# Shaping an antibody Fv against an archaeal transcription elongation factor

How can antibody loops grip a surface that mixes exposed hydrophobic side chains, glycine-rich turns and charges of both signs? Nonpolar patches need covering, yet any polar group buried along with them needs a partner to replace water. This is the problem posed by a site on the transcription elongation factor of a Candidatus Bathyarchaeota archaeon.

Target sequence: MGRRKRRRKIIVRKRTLPKVFTCPRCGAKSVVVKISKGPSGRLARVMCGHCGLSAEIPIGPVHKEVDAYCKFADMVYAGEIG

Starting Fv: VH: QVQLVQSGAEVKKPGSSVKVSCKASGGTSEFNDFSWVRQAPGQGLEWMGWIFTNSGYRNYAQKFQGRVIITADESSNTAYMELNSLKSEDTAVYYCAKKRVTEKRDGVKVFDQALDIWGQGTMVTVSS VL: DIVLTQTPLSLPVSLGDQASISCRSSQSLGLITFYTDFHWYLQKPGQSPKLLIYKVSNRSSGVPDRFSGSGSGTDFTLKISRVEAEDLGVYFCSQTGYNGETTFGAGTKLELK

Predicted complex (target, then binder):
């Protein structure tokens, strides 16, 4: 019954698709995340293309777009972004 | 201390187009947004649209759909507003503006919808 | 489309008066001020607009504490406790909806009697 799962490393050659997330304020599937290097490390620019809700979120070295989005959404639901 | 500097005044004939530029300087954030607002002589403020420069996302006021094109050049921190098929009622001062930024915990910066930084305005006169 | 109706359109005052400007929205902007994209601007003669109050009640940097904003839902108010000469000009309310569209009120001209 219990089977140990094995995870295979997925090698992504070059294809990158924009990840688009649901806006926690307006509900449109229009939130994009762009990660760049800032003065103090990596920054995620999170922005809703529909309602304009946006933030710039410092992230860790291994964080990805989904991690920045989750922090953004958590802060919107907590009343810290709105 | 971000500053917005706009291109100079223009005189246009009806049916032509105008393209106003807005250059941002002095900012510390790479995340850029530009809003455009106009004011006819002796009248109130009229929002035209905005752009987020990194994504190219735009939103136009319904009134200007099909006539306005808002673009940006991220490398020069410059936004452009082009208004086509000009009429005499398009005579106005055209402003660019940027959203207010609030710093929250963990170094997070939030962009409010309030327009905090305004350009000096560009007078566009449409006359026959 | 959300329409903002400002009253009065002209507000004559004497220096030192209290002034109150009303802005009514054609639709509710929500009951929680933190989530309400409603703002006030001042435009002095010959100048660009300047942000005064953001998110209903928060003063922008450098705005004196004689300015206060309040309201929720459809009804919003800007108050000036003691009008000074530098406060004269046109006051605009604004809102941004969840569709990302911004609208302005028609303005209230604060002027000397």

Nothing here is measured in a laboratory: structures and outcomes alike are computed predictions. Binder residues are marked HC (heavy chain) or LC (light chain), and numbering is sequential along each chain. Each variant derives from, and is compared with, the best design so far, called the baseline. Edits are carried forward only when they improve on it.

## 1. HC 54; LC 37, 96

The substitutions HC p.Asn54Asp, LC p.Asp37Asn and LC p.Thr96Glu are predicted to enhance affinity. In CDR-H2, HC Asn54 only grazes the target, whereas aspartate forms a salt bridge with target Arg45 and packs against Met47. LC Asn37 gives up a salt bridge with target Arg25, and LC Glu96 brushes target Cys51. The new charge pair plausibly drives the gain, though it is not isolated. All three edits enter the baseline.

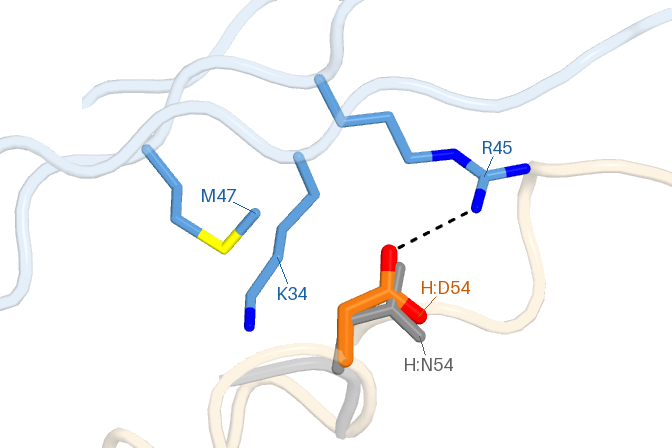
HC p.Asn54Asp beside target Lys34, Arg45 and Met47, with the old side chain gray, the new one orange and target residues blue. In every panel, a dashed line is a polar contact in that particular model; the text goes by what most predictions agree on, which may be fewer bonds.

## 2. HC 57, 104, 106

With HC p.Tyr57Lys, p.Lys104Trp and p.Asp106Ser, the binder is expected to hold the target far less firmly. HC Tyr57, in CDR-H2, covers target Val32, Cys48 and Gly49 and hydrogen-bonds to the Ser30 backbone; lysine reaches just Met47 and Gly49. In CDR-H3, HC Ser106 loses the salt bridge with target Lys71. Packing of HC Trp104 against target Glu80 apparently cannot compensate.

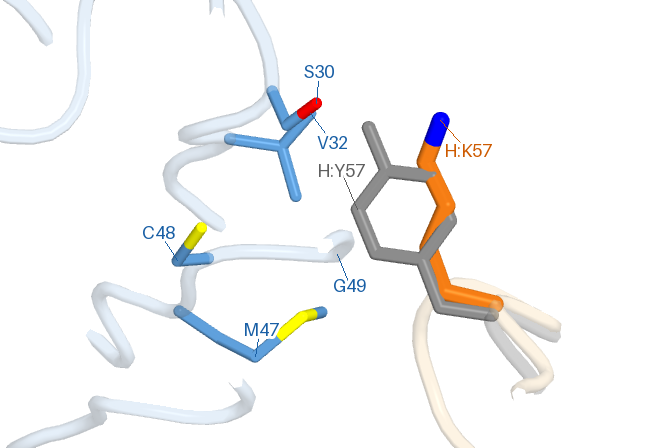
HC p.Tyr57Lys with target Ser30, Val32, Met47, Cys48 and Gly49.

## 3. HC 52, 110; LC 34, 100

The variant carrying HC p.Phe52Asn, HC p.Val110Ile, LC p.Phe34Glu and LC p.Gly100Gln binds much worse in the model. HC Asn52 keeps target Met47 but leaves Gly52 and Ser54, while LC Glu34 abandons the target's C-terminal tail. HC Ile110 adds target Ala55. LC Gln100 reaches the target's Gly49–Gly52 turn as HC Trp50 loses it, suggesting competition for space.

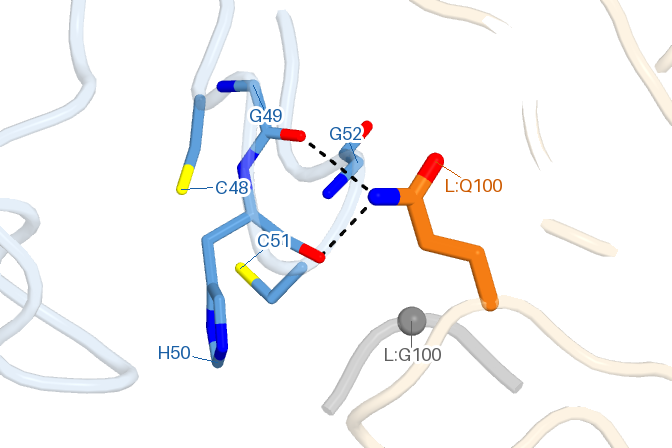
LC p.Gly100Gln with target Cys48 to Gly52.

## 4. HC 57, 106, 108; LC 98

According to the structural model, HC p.Tyr57Val, HC p.Asp106Trp, HC p.Val108Glu and LC p.Tyr98Glu sharply decrease binding. No reliable complex emerges, so the new contacts are unknown. HC Val108 normally rests on target Ile57 and Met75, where a carboxylate would probably be costly to bury. The edits also remove two contacting tyrosines and the partner of target Lys71.

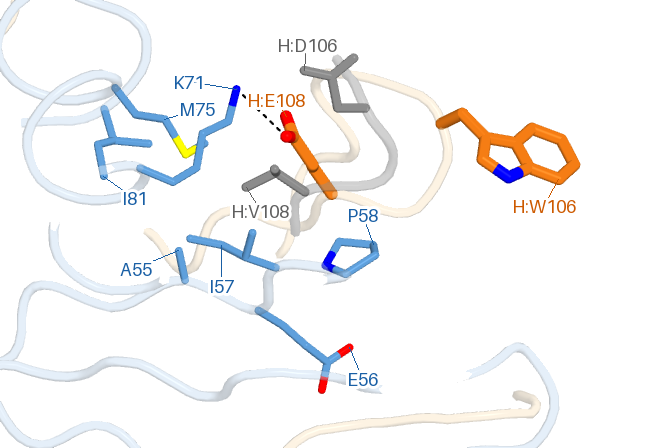
HC p.Val108Glu and p.Asp106Trp with target Ile57, Pro58, Lys71 and Met75.

## 5. HC 54; LC 98, 99

The substitutions HC p.Asp54Val, LC p.Tyr98Ser and LC p.Asn99Tyr greatly reduce predicted affinity. Valine cannot pair with target Arg45. In CDR-L3, LC Ser98 loses the packing on target Arg25 and the backbone hydrogen bond to His50, while LC Tyr99 makes only glancing contact. The whole binder shifts, obscuring individual contributions.

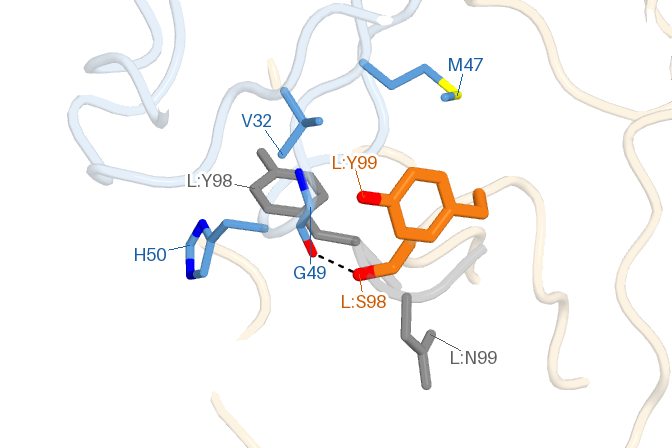
LC p.Tyr98Ser and p.Asn99Tyr near target Val32, Met47, Gly49 and His50, with the old binder laid onto the new pose.

## 6. HC 29, 55, 57, 99

With HC p.Ser29Glu, p.Ser55Trp, p.Tyr57Gln and p.Lys99Thr, the modelled hold on the target is much weaker. HC Trp55 spreads over target Val32, Lys34, Arg45 and Met47, but HC Gln57 leaves Val32 and Cys48. HC Thr99 loses lysine's hydrogen bond to the target Gly52 backbone, and HC Glu29 finds no partner. Added bulk does not appear to repay these losses.

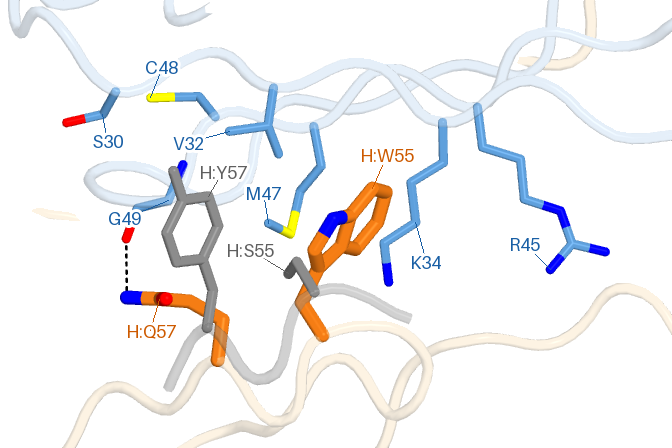
HC p.Tyr57Gln and p.Ser55Trp with target Val32, Lys34, Arg45, Met47 and Gly49.

## 7. HC 52, 106, 110

Combining HC p.Phe52Tyr, p.Asp106Tyr and p.Val110Ala gives worse predicted binding. HC Tyr52 preserves the ring's packing and adds a hydrogen bond to the target Gly52 backbone, and HC Ala110 still meets target Ile81. HC Tyr106 lies against target Lys71 without complementing its charge, which makes the lost salt bridge a likely cause.

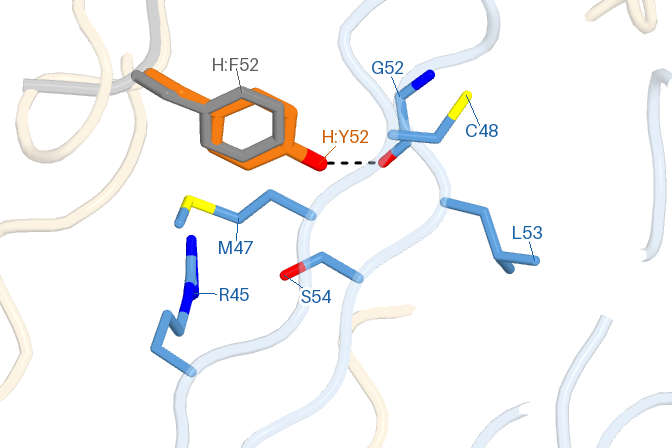
HC p.Phe52Tyr with target Met47, Gly52 and Ser54.

## 8. HC 52, 57, 108; LC 98

In the model, HC p.Phe52Ile, HC p.Tyr57Phe, HC p.Val108Ile and LC p.Tyr98Ser leave binding essentially unaffected. HC Ile52 retains only target Met47, while HC Phe57 loses the Ser30 hydrogen bond and gains Met47. HC Ile108 keeps valine's contacts, and LC Ser98 settles on target Cys26. Gains and losses may cancel, and the baseline stands.

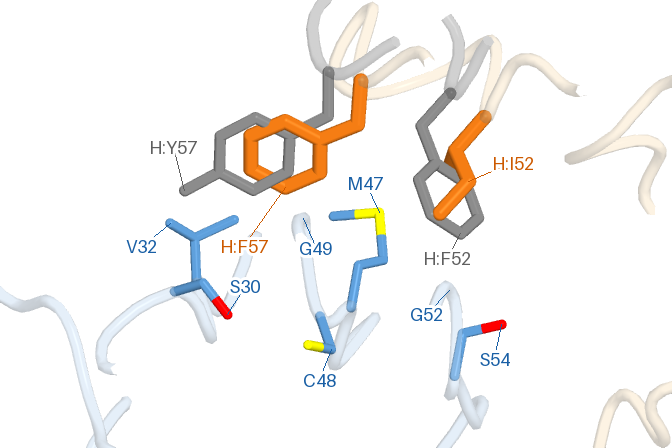
HC p.Tyr57Phe and p.Phe52Ile with target Val32, Met47, Gly49, Gly52 and Ser54.

## 9. HC 57; LC 33, 35, 98

The substitutions HC p.Tyr57Phe, LC p.Thr33Tyr, LC p.Tyr35Asn and LC p.Tyr98Ser enhance predicted affinity. HC Phe57 and LC Ser98 behave as in variant 8. In CDR-L1, LC Tyr33 packs on helical target residues Val76 and Tyr77, which threonine did not engage. LC Asn35 loses a backbone hydrogen bond to target Val76 but keeps that to Gly79. The gain may reflect the reshaped CDR-L1, the retained HC Phe52, or both. All four edits join the baseline.

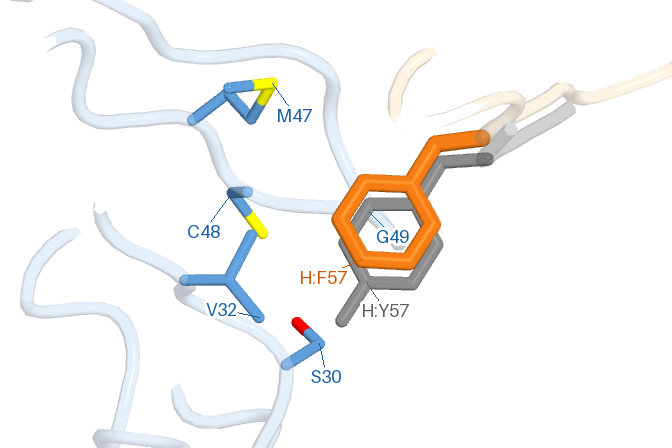
HC p.Tyr57Phe with target Ser30, Val32, Met47, Cys48 and Gly49.

## 10. HC 28, 105; LC 35

With HC p.Thr28Glu, HC p.Arg105Gln and LC p.Asn35Gln, the binder is predicted to hold less firmly. HC Arg105 packs on target Met75 and pairs with Glu80; glutamine does neither, which may outweigh any relief from repulsion by Lys71. LC Gln35 keeps the hydrogen bond to target Gly79 but leaves Gly82. HC 28 stays out of contact.

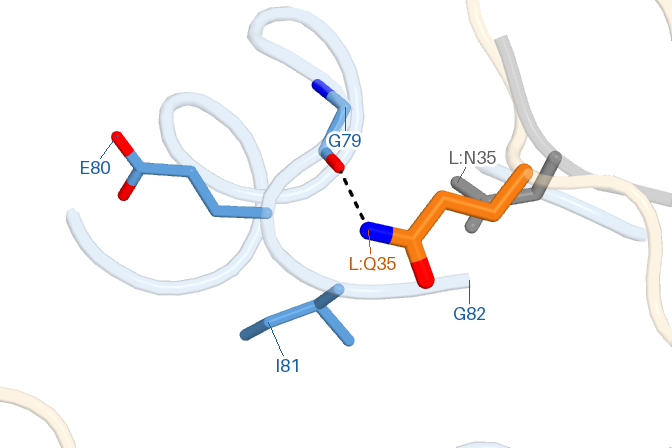
LC p.Asn35Gln with target Gly79 to Gly82.

## 11. HC 28, 105, 108; LC 55

The variant with HC p.Thr28Trp, HC p.Arg105Trp, HC p.Val108Tyr and LC p.Lys55Leu is computed to bind far worse. The model finds no dependable placement. HC Thr28 and LC Lys55 have little contact to lose, so suspicion falls on CDR-H3, where two large rings remove the pairing with target Glu80 and may crowd Met75.

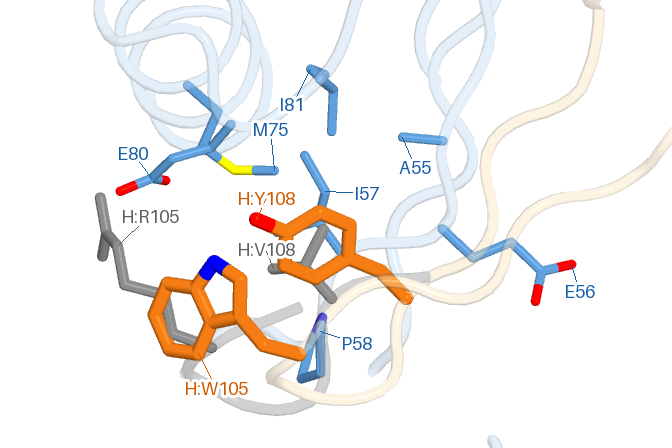
HC p.Val108Tyr and p.Arg105Trp with target Ile57, Met75, Glu80 and Ile81.

## 12. HC 99; LC 32, 96

According to the model, HC p.Lys99Gln, LC p.Ile32Asp and LC p.Glu96Gln leave binding about the same. HC Gln99 loses the hydrogen bond to target Gly52. Target Arg25 loses both the packing of LC Ile32 and the salt bridge that LC Glu96 makes in this baseline. New hydrogen bonds may compensate, from LC Gln96 to the target Cys51 backbone and from HC Gln113 to target Arg25 and Cys51.

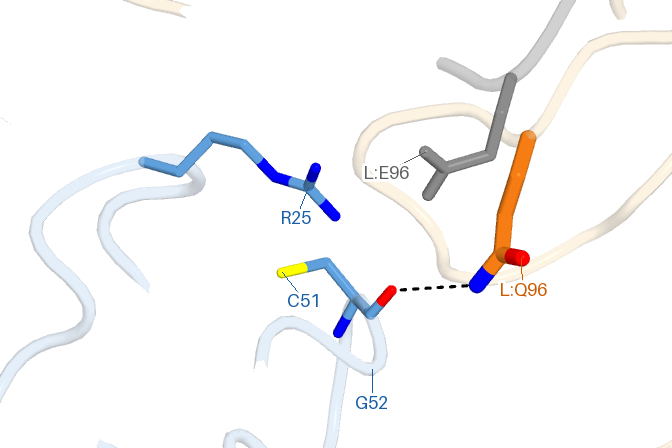
LC p.Glu96Gln with target Arg25, Cys51 and Gly52.

## 13. HC 104, 106; LC 98

The substitutions HC p.Lys104His, HC p.Asp106Tyr and LC p.Ser98Tyr reduce predicted affinity. HC His104 gains packing on target Met75, and LC Tyr98 trades target Cys26 for its earlier contacts with Arg25 and His50. HC Tyr106 only skims target Lys71, so, as in variant 7, the missing salt bridge is a reasonable suspect.

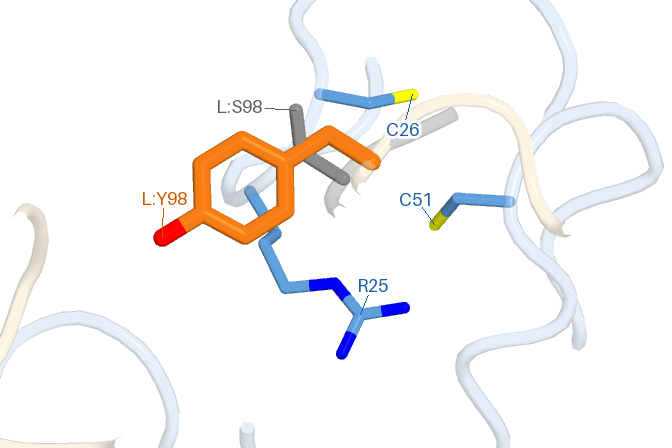
LC p.Ser98Tyr with target Arg25, Cys26 and Cys51.

## 14. HC 54; LC 33, 97

With HC p.Asp54Asn, LC p.Tyr33Glu and LC p.Gly97Pro, the predicted hold is far weaker. HC Asn54 exchanges the salt bridge with target Arg45 for a backbone hydrogen bond with Lys34. LC Glu33 leaves target Val76 and Tyr77, and LC Pro97, itself out of contact, may constrain CDR-L3. HC Phe52 and Lys99 also lose target Gly52, so no single cause stands out.

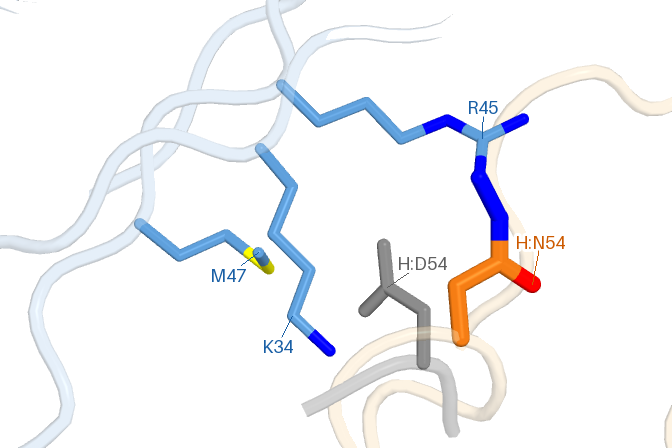
HC p.Asp54Asn with target Lys34, Arg45 and Met47.

## 15. HC 52, 113; LC 32, 98

Combining HC p.Phe52Val, HC p.Gln113Asp, LC p.Ile32Glu and LC p.Ser98Thr is expected to worsen binding. HC Val52 reaches only target Met47, though isoleucine does likewise in the neutral variant 8. HC Asp113 swaps a hydrogen bond to target Gly52 for a salt bridge with Arg25, which LC Glu32 leaves. LC Thr98 adds a backbone hydrogen bond to target His50. The combined loss around Gly52 may explain the result.

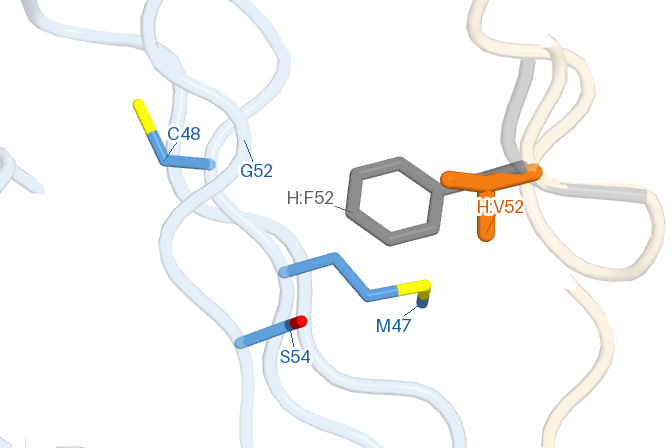
HC p.Phe52Val with target Met47, Cys48, Gly52 and Ser54.

## 16. HC 28, 58, 110; LC 37

The model indicates that HC p.Thr28Gln, HC p.Arg58His, HC p.Val110Asn and LC p.Asn37Ser decrease binding. The first two hardly alter any contact. HC Asn110 sets a polar group against target Ile81 and bonds to the Gly82 backbone, while LC Ser37 loses asparagine's bond to that residue. LC Tyr33 also leaves the target helix, suggesting an unfavorable rearrangement near the tail.

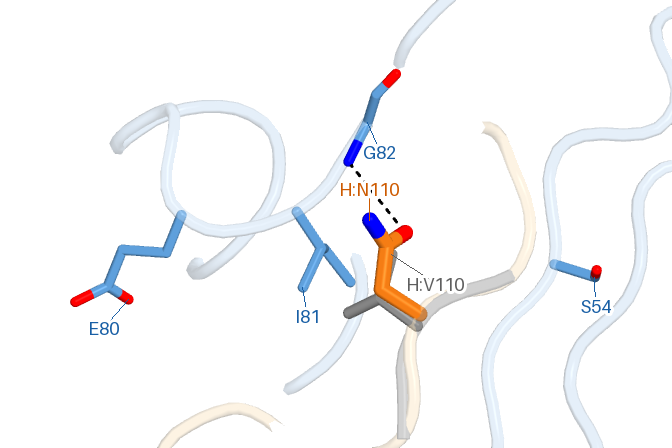
HC p.Val110Asn with target Ser54, Glu80, Ile81 and Gly82.

## 17. HC 57; LC 32, 33, 98

The substitutions HC p.Phe57Leu, LC p.Ile32Pro, LC p.Tyr33Trp and LC p.Ser98Tyr are predicted to be roughly neutral. HC Leu57 still covers target Val32, Met47 and Gly49, so aromaticity seems dispensable here. LC Tyr98 keeps target Cys26 and adds a backbone hydrogen bond to His50. LC Pro32 and Trp33 both lose contact, and the structure does not explain why this costs so little.

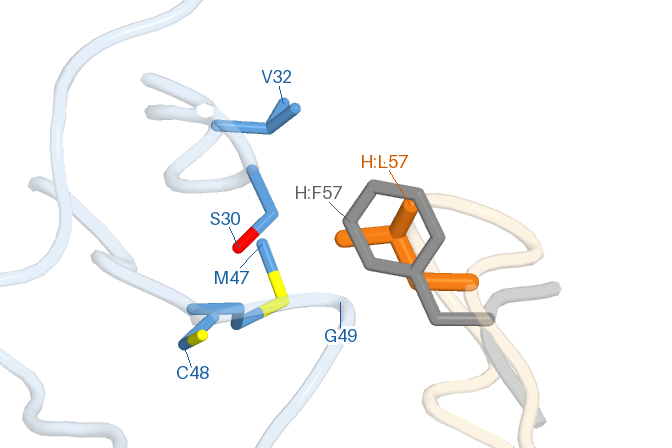
HC p.Phe57Leu with target Val32, Met47, Cys48 and Gly49.

## 18. HC 99; LC 35, 100

With HC p.Lys99Thr, LC p.Asn35Ile and LC p.Gly100Met, the modelled hold is much weaker. HC Thr99 and LC Ile35 lose hydrogen bonds to the backbones of target Gly52 and Gly79, respectively. LC Met100 presses on target Gly49 and Gly52, the binder shifts, and HC Trp50 and Phe52 lose Gly52. As in variant 3, a side chain at LC 100 appears to crowd this turn.

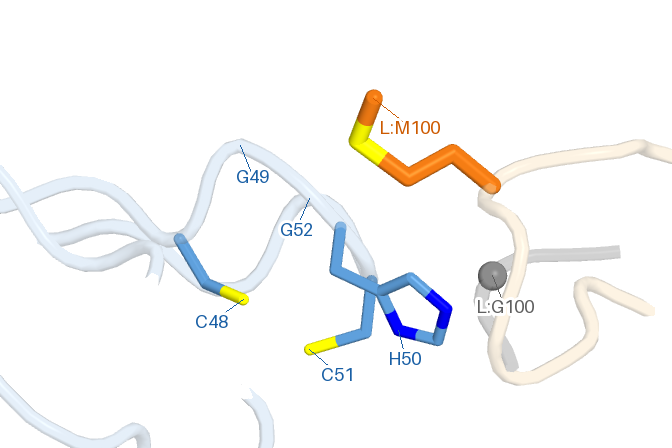
LC p.Gly100Met with target Cys48 to Gly52.

## What the target asks of a binder

Variant 9 is the best design overall, with a confidently modelled interface and far better predicted binding than the start. It carries HC p.Asn54Asp and p.Tyr57Phe, with LC p.Thr33Tyr, p.Tyr35Asn, p.Asp37Asn, p.Thr96Glu and p.Tyr98Ser.

Final Fv: VH: QVQLVQSGAEVKKPGSSVKVSCKASGGTSEFNDFSWVRQAPGQGLEWMGWIFTDSGFRNYAQKFQGRVIITADESSNTAYMELNSLKSEDTAVYYCAKKRVTEKRDGVKVFDQALDIWGQGTMVTVSS VL: DIVLTQTPLSLPVSLGDQASISCRSSQSLGLIYFNTNFHWYLQKPGQSPKLLIYKVSNRSSGVPDRFSGSGSGTDFTLKISRVEAEDLGVYFCSQEGSNGETTFGAGTKLELK

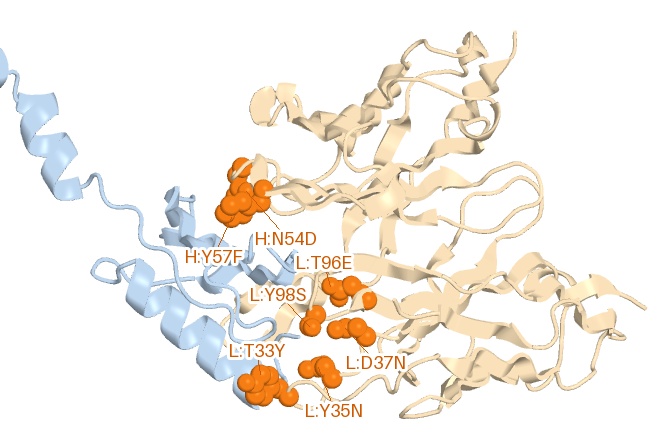
The final complex, with the target pale blue, the binder pale orange and side chains that differ from the start as orange spheres.

Because edits always come in groups, each positional preference is an inference. The predictions favor hydrophobic cover from CDR-H2 over target Val32 and Met47–Gly52: HC Trp50, phenylalanine at HC 52 (isoleucine is tolerated), and phenylalanine, tyrosine or leucine at HC 57. In CDR-H3, HC Lys109 and Phe111 pair through their backbones with the target's Ser54–Glu56 strand, while compact aliphatic residues at HC 108 and 110 suit target Ile57, Met75 and Ile81.

Around this core, the predictions favor complementary charges: HC Asp54 for target Arg45, HC Asp106 for Lys71, and HC Arg105 for Glu80. Every variant that replaces one of these fares worse. Asparagines at LC 35 and 37 suit the backbone of the target's tail, whereas LC 32, 33, 96 and 98 appear more forgiving.

The predictions argue against polar residues at HC 57, charge or a large ring at HC 108, threonine at HC 99, and long side chains in place of LC Gly100.